# Substitutions in a minibinder against TrbM

The target was the TrbM protein from Halomonadaceae, or possibly one domain of it. Its site was mostly helical, with exposed leucines, tyrosines and a methionine among many acidic side chains. The binder was a helical protein of 86 residues that faced this site with its first two helices. All structures and binding outcomes were computed, not measured.

Target sequence: MRFFILIAGLFAAPFAMGQDLPRYDPEAYCQADTDSNSLYNLCIDDEQHYYDALRQRWSDVPADIKRYCIDDNQAGTGRPSYSMLELCISDEVDAAENESSFSFD

Starting binder sequence: DDKKKDILILAANKVAKILRKKSGRKSIRNVEKVVDQFVDRYGNPKLEEAVEKKVSNFSDSGVSPEAIEAFVEKLLEIIEEFMEED

The two are predicted to dock like this:
């Protein structure tokens, strides 16, 4: 393994900042969960709303939370979605900001 | 009317997904967050309070498909009642 491993370390700098916002398929997600055009449209609008919210905050989300919520969203039943990803992100960020501590005192 | 029904179905689908994940306090917290999101976009403050109270009365410690369906059905009834215009 020559000089390429050292360059891989430099290329890993983006990974230290965390993953990029995933590119899901909201049309496939909403098609699977809805059985009417009106519900499908509402589902798509909901996905657009949470995608936009995620785009605005993504750079501020800690890398470990990004990894956890992406894996959680992918491992769930059905297709991954931006609405469920945003739910996980918001919950984990709130938990991190309200950190609990244990004491024997 | 039909839009309000679709909103309730969308919310119920999210709640069902949350409740099928076995995570007691996290599941309750996530349902409350979904209710907050839907109240913020479509509803009113009384809906949020009523649903939060009903969610707190349900335990996910004995989570079964029947319990999940019953909870989702009851949640849909509560949301529909409070989203009616008077």

Each mutant was made from, and compared with, the best design so far. Substitutions were made together, so their individual effects remained uncertain. Residues belong to the binder unless identified as the target's.

## p.Leu10Ile, p.Arg29Ala and p.Tyr42Arg

This mutant was predicted to lose much of its affinity, and no reliable complex emerged. Leu10 in helix 1 had rested against target Leu42, Cys43 and Asp46, while Arg29 in helix 2 had formed a salt bridge with target Asp91. Tyr42 had only grazed the target. Isoleucine branches closer to the backbone and alanine has no charge, so both helices may have lost their grip.

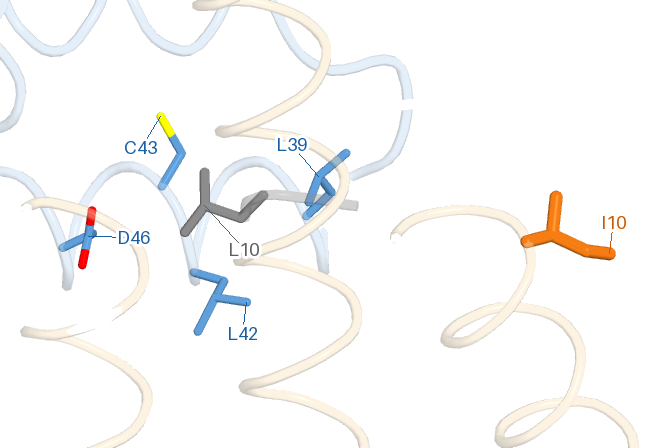
p.Leu10Ile laid onto the earlier pose, with the old side chain gray, the new one orange, and target Leu39, Leu42, Cys43 and Asp46 blue. These views use one predicted model apiece and draw its polar contacts as dashes; some don't hold up in repeat predictions, and the text doesn't count them.

## p.Lys14Tyr, p.Lys26Val, p.Arg29His and p.Val34Thr

Modelled engagement faded sharply, leaving no dependable pose. Lys14, Lys26 and Arg29 had paired with target Asp46, Glu92 and Asp91, respectively, and their largely neutral replacements probably suited this acidic surface poorly. Threonine also added a polar group where Val34 had met target Leu87.

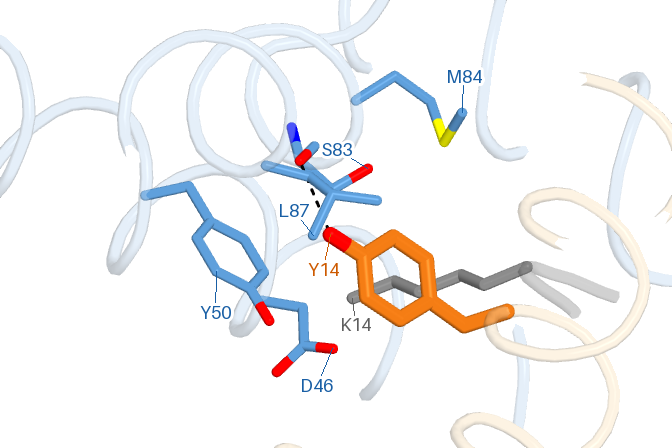
p.Lys14Tyr with target Asp46, Tyr50, Ser83, Met84 and Leu87.

## p.Asp2Lys, p.Lys33Arg and p.Val72Ala

The predicted outcome was a gain of affinity, and the mutant became the best design so far. Lys2, at the start of helix 1, gained a hydrogen bond to target Ser38. Arg33 in helix 2 kept lysine's salt bridge to target Asp94 and its packing against target Leu87 and Ser90, though not against Asp91. Position 72 stayed off the interface. Exchanging an acid for a base at position 2 may also have complemented the target's negative charge.

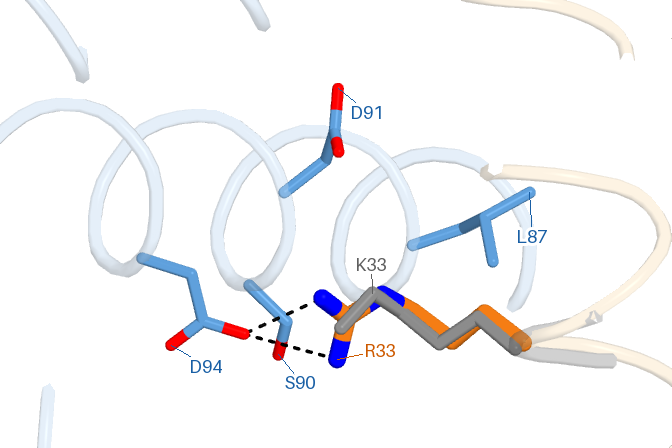
p.Lys33Arg with target Leu87, Ser90, Asp91 and Asp94.

## p.Asp6Leu, p.Lys14Thr, p.Ile18Met and p.Arg41Thr

The prediction flagged a large affinity loss, with no credible placement of the binder. Lys14 and Arg41 had reached target Asp46 from different helices, and threonine could replace neither salt bridge. Leucine could not reproduce Asp6's side-chain hydrogen bonding at target Ser38, and methionine altered the side chain lying against target Leu87.

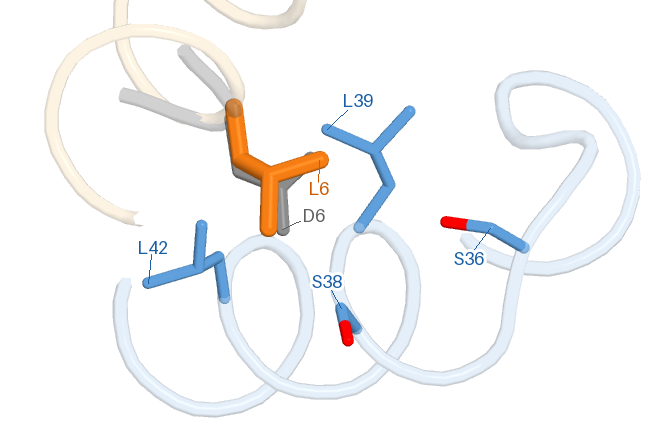
p.Asp6Leu with target Ser36, Ser38, Leu39 and Leu42.

## p.Leu10His, p.Arg20Thr and p.Arg41Ser

This combination was likely a major setback for predicted binding. His10 gained a hydrogen bond to target Asp46 but lost packing against target Leu42. Ser41 gave up arginine's salt bridge to target Asp46 and its contact with target His49, while position 20 lost only a marginal contact. Packing also disappeared at Asp6, Lys14 and Gln37, suggesting a looser interface overall.

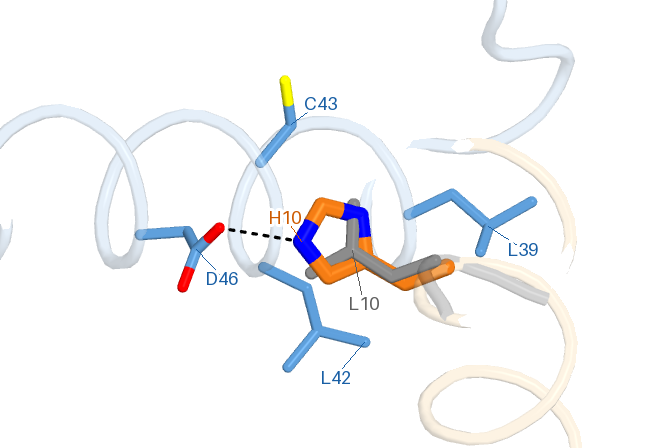
p.Leu10His with target Leu39, Leu42, Cys43 and Asp46.

## p.Lys21Phe, p.Lys26Phe and p.Arg29Leu

The mutant was expected to lose affinity heavily, and its pose was unresolved. The original side chains had formed salt bridges with target Asp72, Glu92 and Asp91, respectively, and Lys26 had also hydrogen-bonded to target Tyr68. Hydrophobic replacements probably left these polar groups without partners.

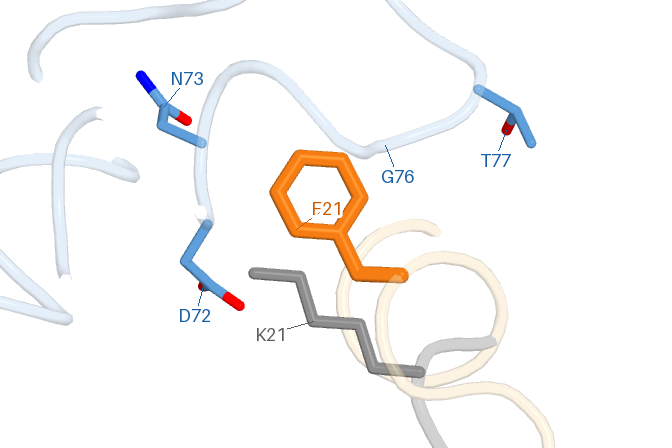
p.Lys21Phe with target Asp72, Asn73, Gly76 and Thr77.

## p.Leu10Asn, p.Lys14Leu and p.Asn30Lys

Predicted engagement fell steeply, and no trustworthy complex was obtained. Asparagine made position 10 polar beside target Leu42 and Cys43, while leucine removed the charge that had paired with target Asp46. Lysine added a charge where Asn30 had touched target Leu87. Each plausibly mismatched the local chemistry.

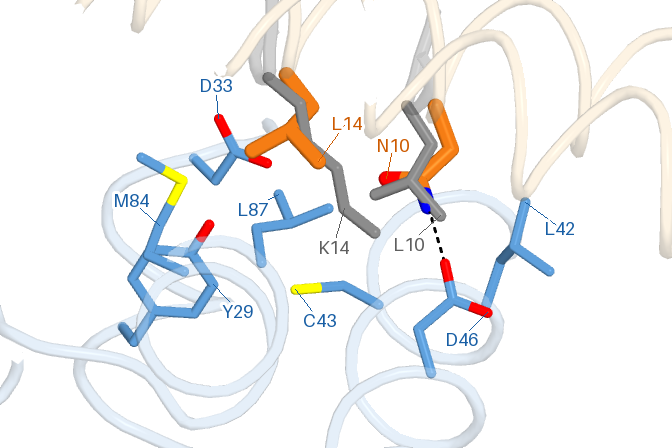
p.Leu10Asn and p.Lys14Leu with target Tyr29, Asp33, Leu42, Cys43, Asp46, Met84 and Leu87.

## p.Ile7Leu, p.Ala11Tyr, p.Arg20Ala and p.Ala50Lys

The computed result was a gain of affinity, and these substitutions were carried forward. Ala11 in helix 1 had made no steady contact, whereas the longer tyrosine hydrogen-bonded to target Asp46 and Tyr50. This may have outweighed lighter packing of Leu7 on target Leu42 and contacts lost at Asp6, Gln37 and Arg41. Neither Ala20 nor Lys50 engaged the target.

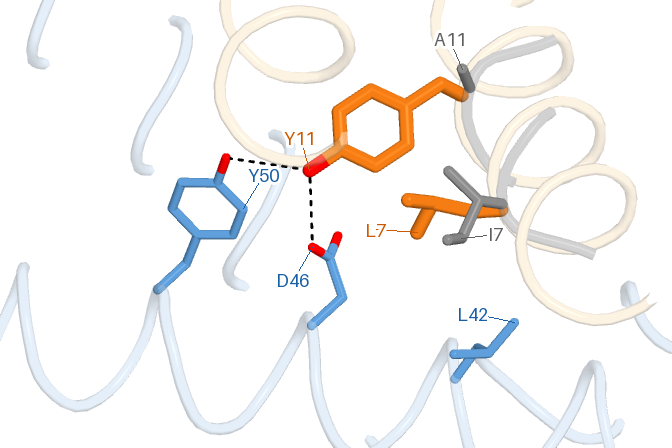
p.Ala11Tyr and p.Ile7Leu with target Leu42, Asp46 and Tyr50.

## p.Arg33Gly, p.Val34Ala, p.Gln37Asn and p.Arg41Gln

Modelling pointed to a severe affinity loss and gave no convincing pose. Every substitution shortened a side chain on the binding face of helix 2. The originals had supplied salt bridges to target Asp94 and Asp46, packing on target Leu87 and a hydrogen bond to target Tyr50. Glycine may also have destabilized the helix.

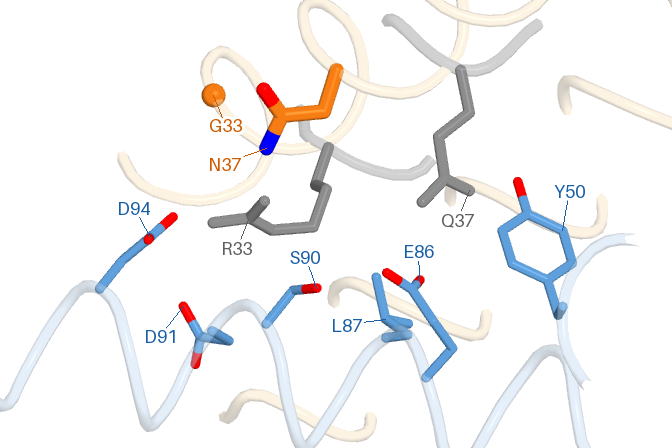
p.Arg33Gly and p.Gln37Asn laid onto the earlier pose, with target Tyr50, Glu86, Leu87, Ser90, Asp91 and Asp94.

## p.Leu10His, p.Lys21Met and p.Asn30Thr

This mutant was a setback in predicted affinity. His10 packed on target Leu42, Cys43 and Asp46 and hydrogen-bonded to the last, but Tyr11 lost its bond to that aspartate. Met21 surrendered the salt bridge to target Asp72, Thr30 only brushed target Leu87, and Lys26 lost its salt bridges. New contacts at Arg33 and Gln37 apparently did not compensate.

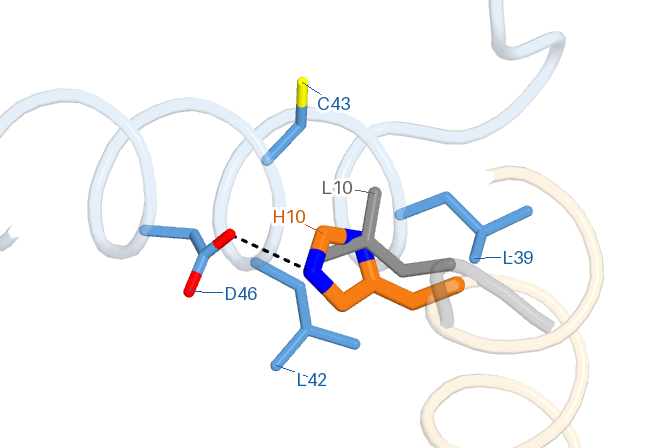
p.Leu10His with target Leu39, Leu42, Cys43 and Asp46.

## p.Lys21Ser, p.Arg33Lys, p.Arg41Ala and p.Val63Ser

The mutant was predicted to lose affinity. Restored Lys33 paired with target Asp91 and Asp94, although it no longer packed on target Ser90, and loop position 63 stayed off the interface. The likelier costs were at Ser21 and Ala41, which lost salt bridges to target Asp72 and Asp46. Tyr11 also lost its hydrogen bond to target Asp46.

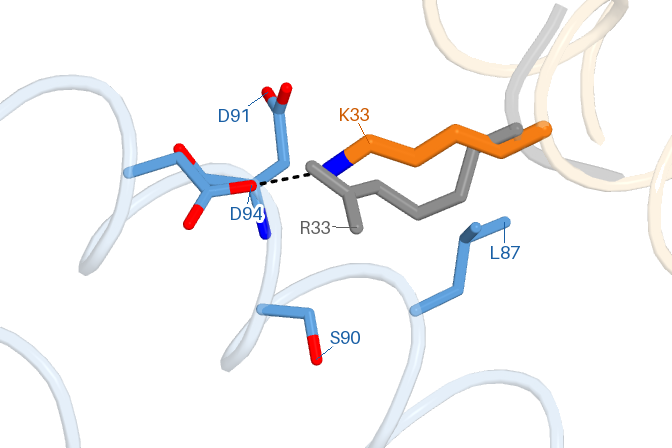
p.Arg33Lys with target Leu87, Ser90, Asp91 and Asp94.

## p.Ala12Lys, p.Asn30Leu and p.Val34Leu

Modelled engagement intensified, and this became the best design so far. In helix 2, Leu30 packed on target Asp91 as well as Leu87, and Leu34 maintained valine's contact with target Leu87. Leucines may have covered this hydrophobic spot better while favoring the helix. Lys12 made no steady contact, but Ile18 gained packing on target Met84, and Lys21 and Lys22 formed new interactions with target Asp72.

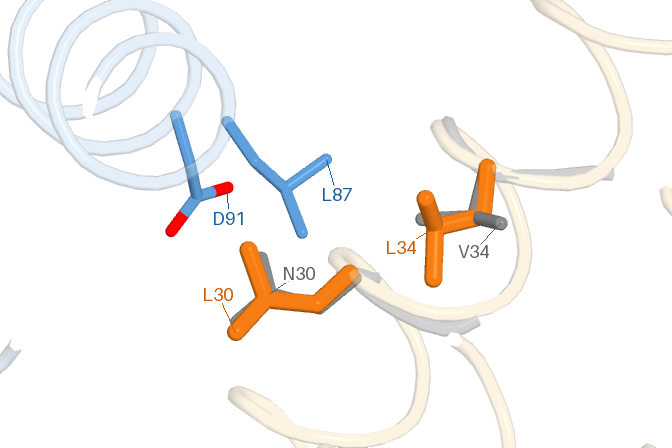
p.Asn30Leu and p.Val34Leu with target Leu87 and Asp91.

## p.Lys3Tyr, p.Leu7Ile and p.Val55Ile

The predicted outcome was a loss of affinity. In helix 1, Tyr3 largely gave up lysine's packing on target Leu42, while restored Ile7 packed on it more fully. Position 55 stayed off the interface, and Asp6, Asn13 and Lys17 gained contacts. These changes did not explain the decline.

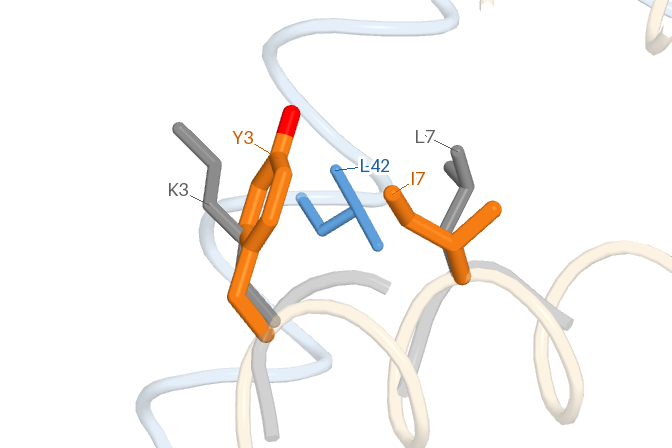
p.Lys3Tyr and p.Leu7Ile with target Leu42.

## p.Leu10Arg, p.Lys26Glu and p.Gln37Lys

The calculation flagged a large affinity loss and could not place the binder reliably. Arginine put a long, charged side chain where leucine had fitted against target Leu42 and Cys43. Glutamate probably repelled target Asp91 and Glu92, the former partners of Lys26, and lysine replaced the amide bonded to target Tyr50. Positive charge thus did not appear to help indiscriminately.

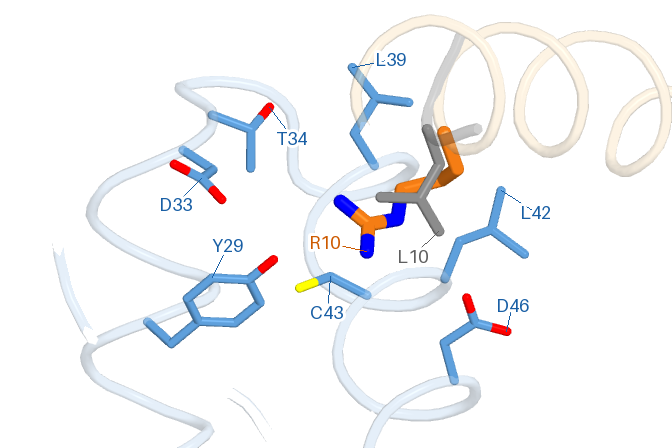
p.Leu10Arg with target Tyr29, Asp33, Thr34, Leu39, Leu42, Cys43 and Asp46.

## p.Lys3Tyr, p.Arg25Glu and p.Asp86Gln

This combination was likely an improvement in predicted binding, and it was carried forward. Tyr3 again only skimmed target Leu42, and neither Glu25 nor Gln86 contacted the target steadily. Asp6, Leu7 and Asn13 gained contacts, while Lys21 lost its salt bridge and Leu34 its packing. The contacts offered no clear explanation, and p.Lys3Tyr had now accompanied both a gain and a loss.

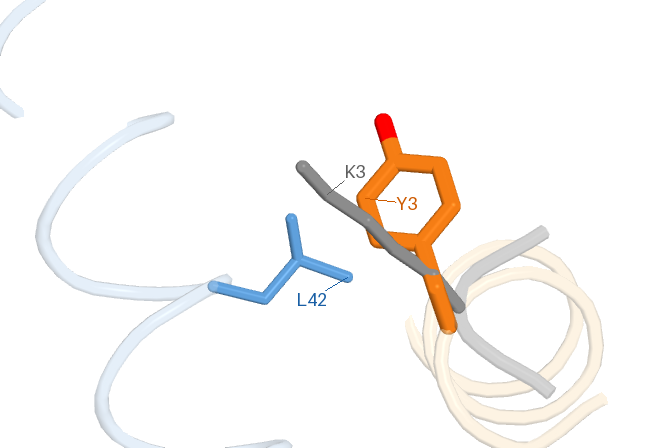
p.Lys3Tyr with target Leu42.

## p.Leu10Val, p.Ile18Val and p.Gln37Leu

The mutant was expected to lose affinity. Val10 retained target Leu42 but no longer reached Cys43 or Asp46, and Val18 made only glancing contact with target Leu87. Leu37 lost glutamine's hydrogen bonds to target Tyr50 and Glu86. Other contacts shifted in both directions, but reduced packing and lost hydrogen bonds were plausible causes.

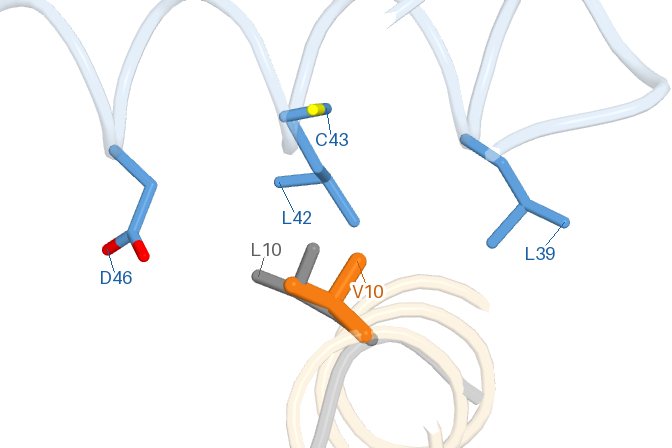
p.Leu10Val with target Leu39, Leu42, Cys43 and Asp46.

## p.Lys22His, p.Arg41Ala and p.Glu80Arg

Predicted engagement faded. In the loop after helix 1, His22 exchanged a salt bridge with target Asp72 for a hydrogen bond. Ala41 lost contact with target Asp46 and His49, and Arg80 stayed off the interface. Amid smaller rearrangements elsewhere, the two lost charge pairs seemed the likeliest cause.

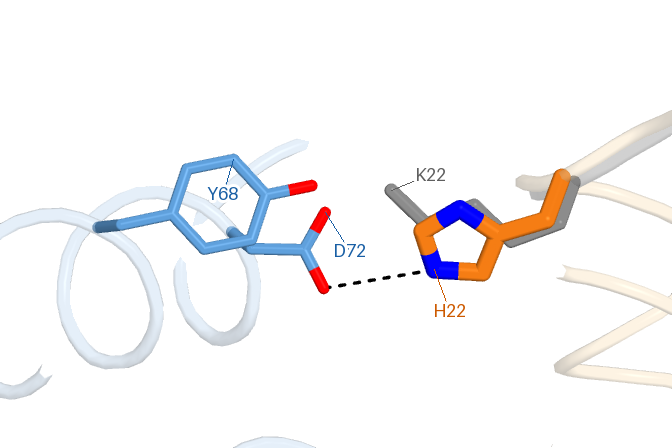
p.Lys22His with target Tyr68 and Asp72.

## The final design

The best design overall was the mutant that added p.Lys3Tyr, p.Arg25Glu and p.Asp86Gln. It also carried p.Asp2Lys, p.Ile7Leu, p.Ala11Tyr, p.Ala12Lys, p.Arg20Ala, p.Asn30Leu, p.Lys33Arg, p.Val34Leu, p.Ala50Lys and p.Val72Ala. Its predicted binding was far better than that of the starting design, and its interface was modelled with confidence.

Final binder sequence: DKYKKDLLILYKNKVAKILAKKSGEKSIRLVERLVDQFVDRYGNPKLEEKVEKKVSNFSDSGVSPEAIEAFAEKLLEIIEEFMEEQ

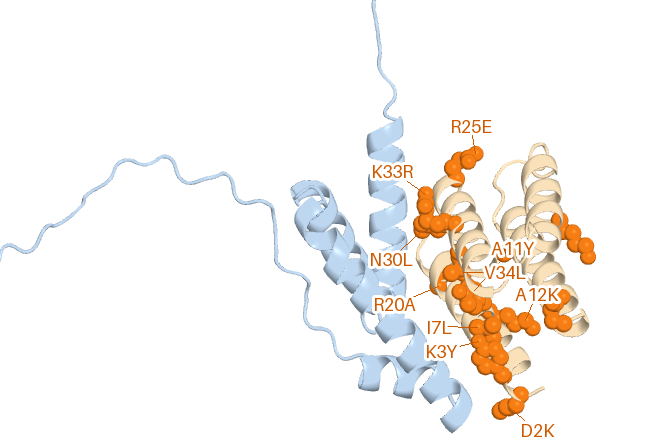
The final complex, with the target pale blue, the binder pale orange, and side chains that differ from the start as orange spheres.

## What the target wants from a binder

The predictions favored hydrophobic packing in two places. Leu7, Ile9 and Leu10 covered the patch formed by target Leu39, Leu42 and Cys43, while Ile18 and Leu30 met target Leu87. Every mutant that replaced Leu10 fared worse, although each carried other substitutions.

Around these patches, the predictions favored long basic side chains opposite the target's acids: Lys14 and Arg41 at target Asp46, Lys17 at target Asp33, Lys22 at target Asp72, and Lys26, Arg29 and Arg33 along target Asp91, Glu92 and Asp94. Hydrogen bonds completed the interface, from Asp6 to target Ser38, Gln37 to target Tyr50 and Glu86, and Asn13 and Lys21 to the target backbone. Lys2, Tyr11 and Leu34 arrived with predicted gains but lacked steady final contacts, so their roles were less certain.

The predictions disfavored combinations that removed or reversed charge at positions 14, 21, 26, 29 or 41, shortened the side chains on the binding face of helix 2, or put a polar, charged or β-branched residue at position 10.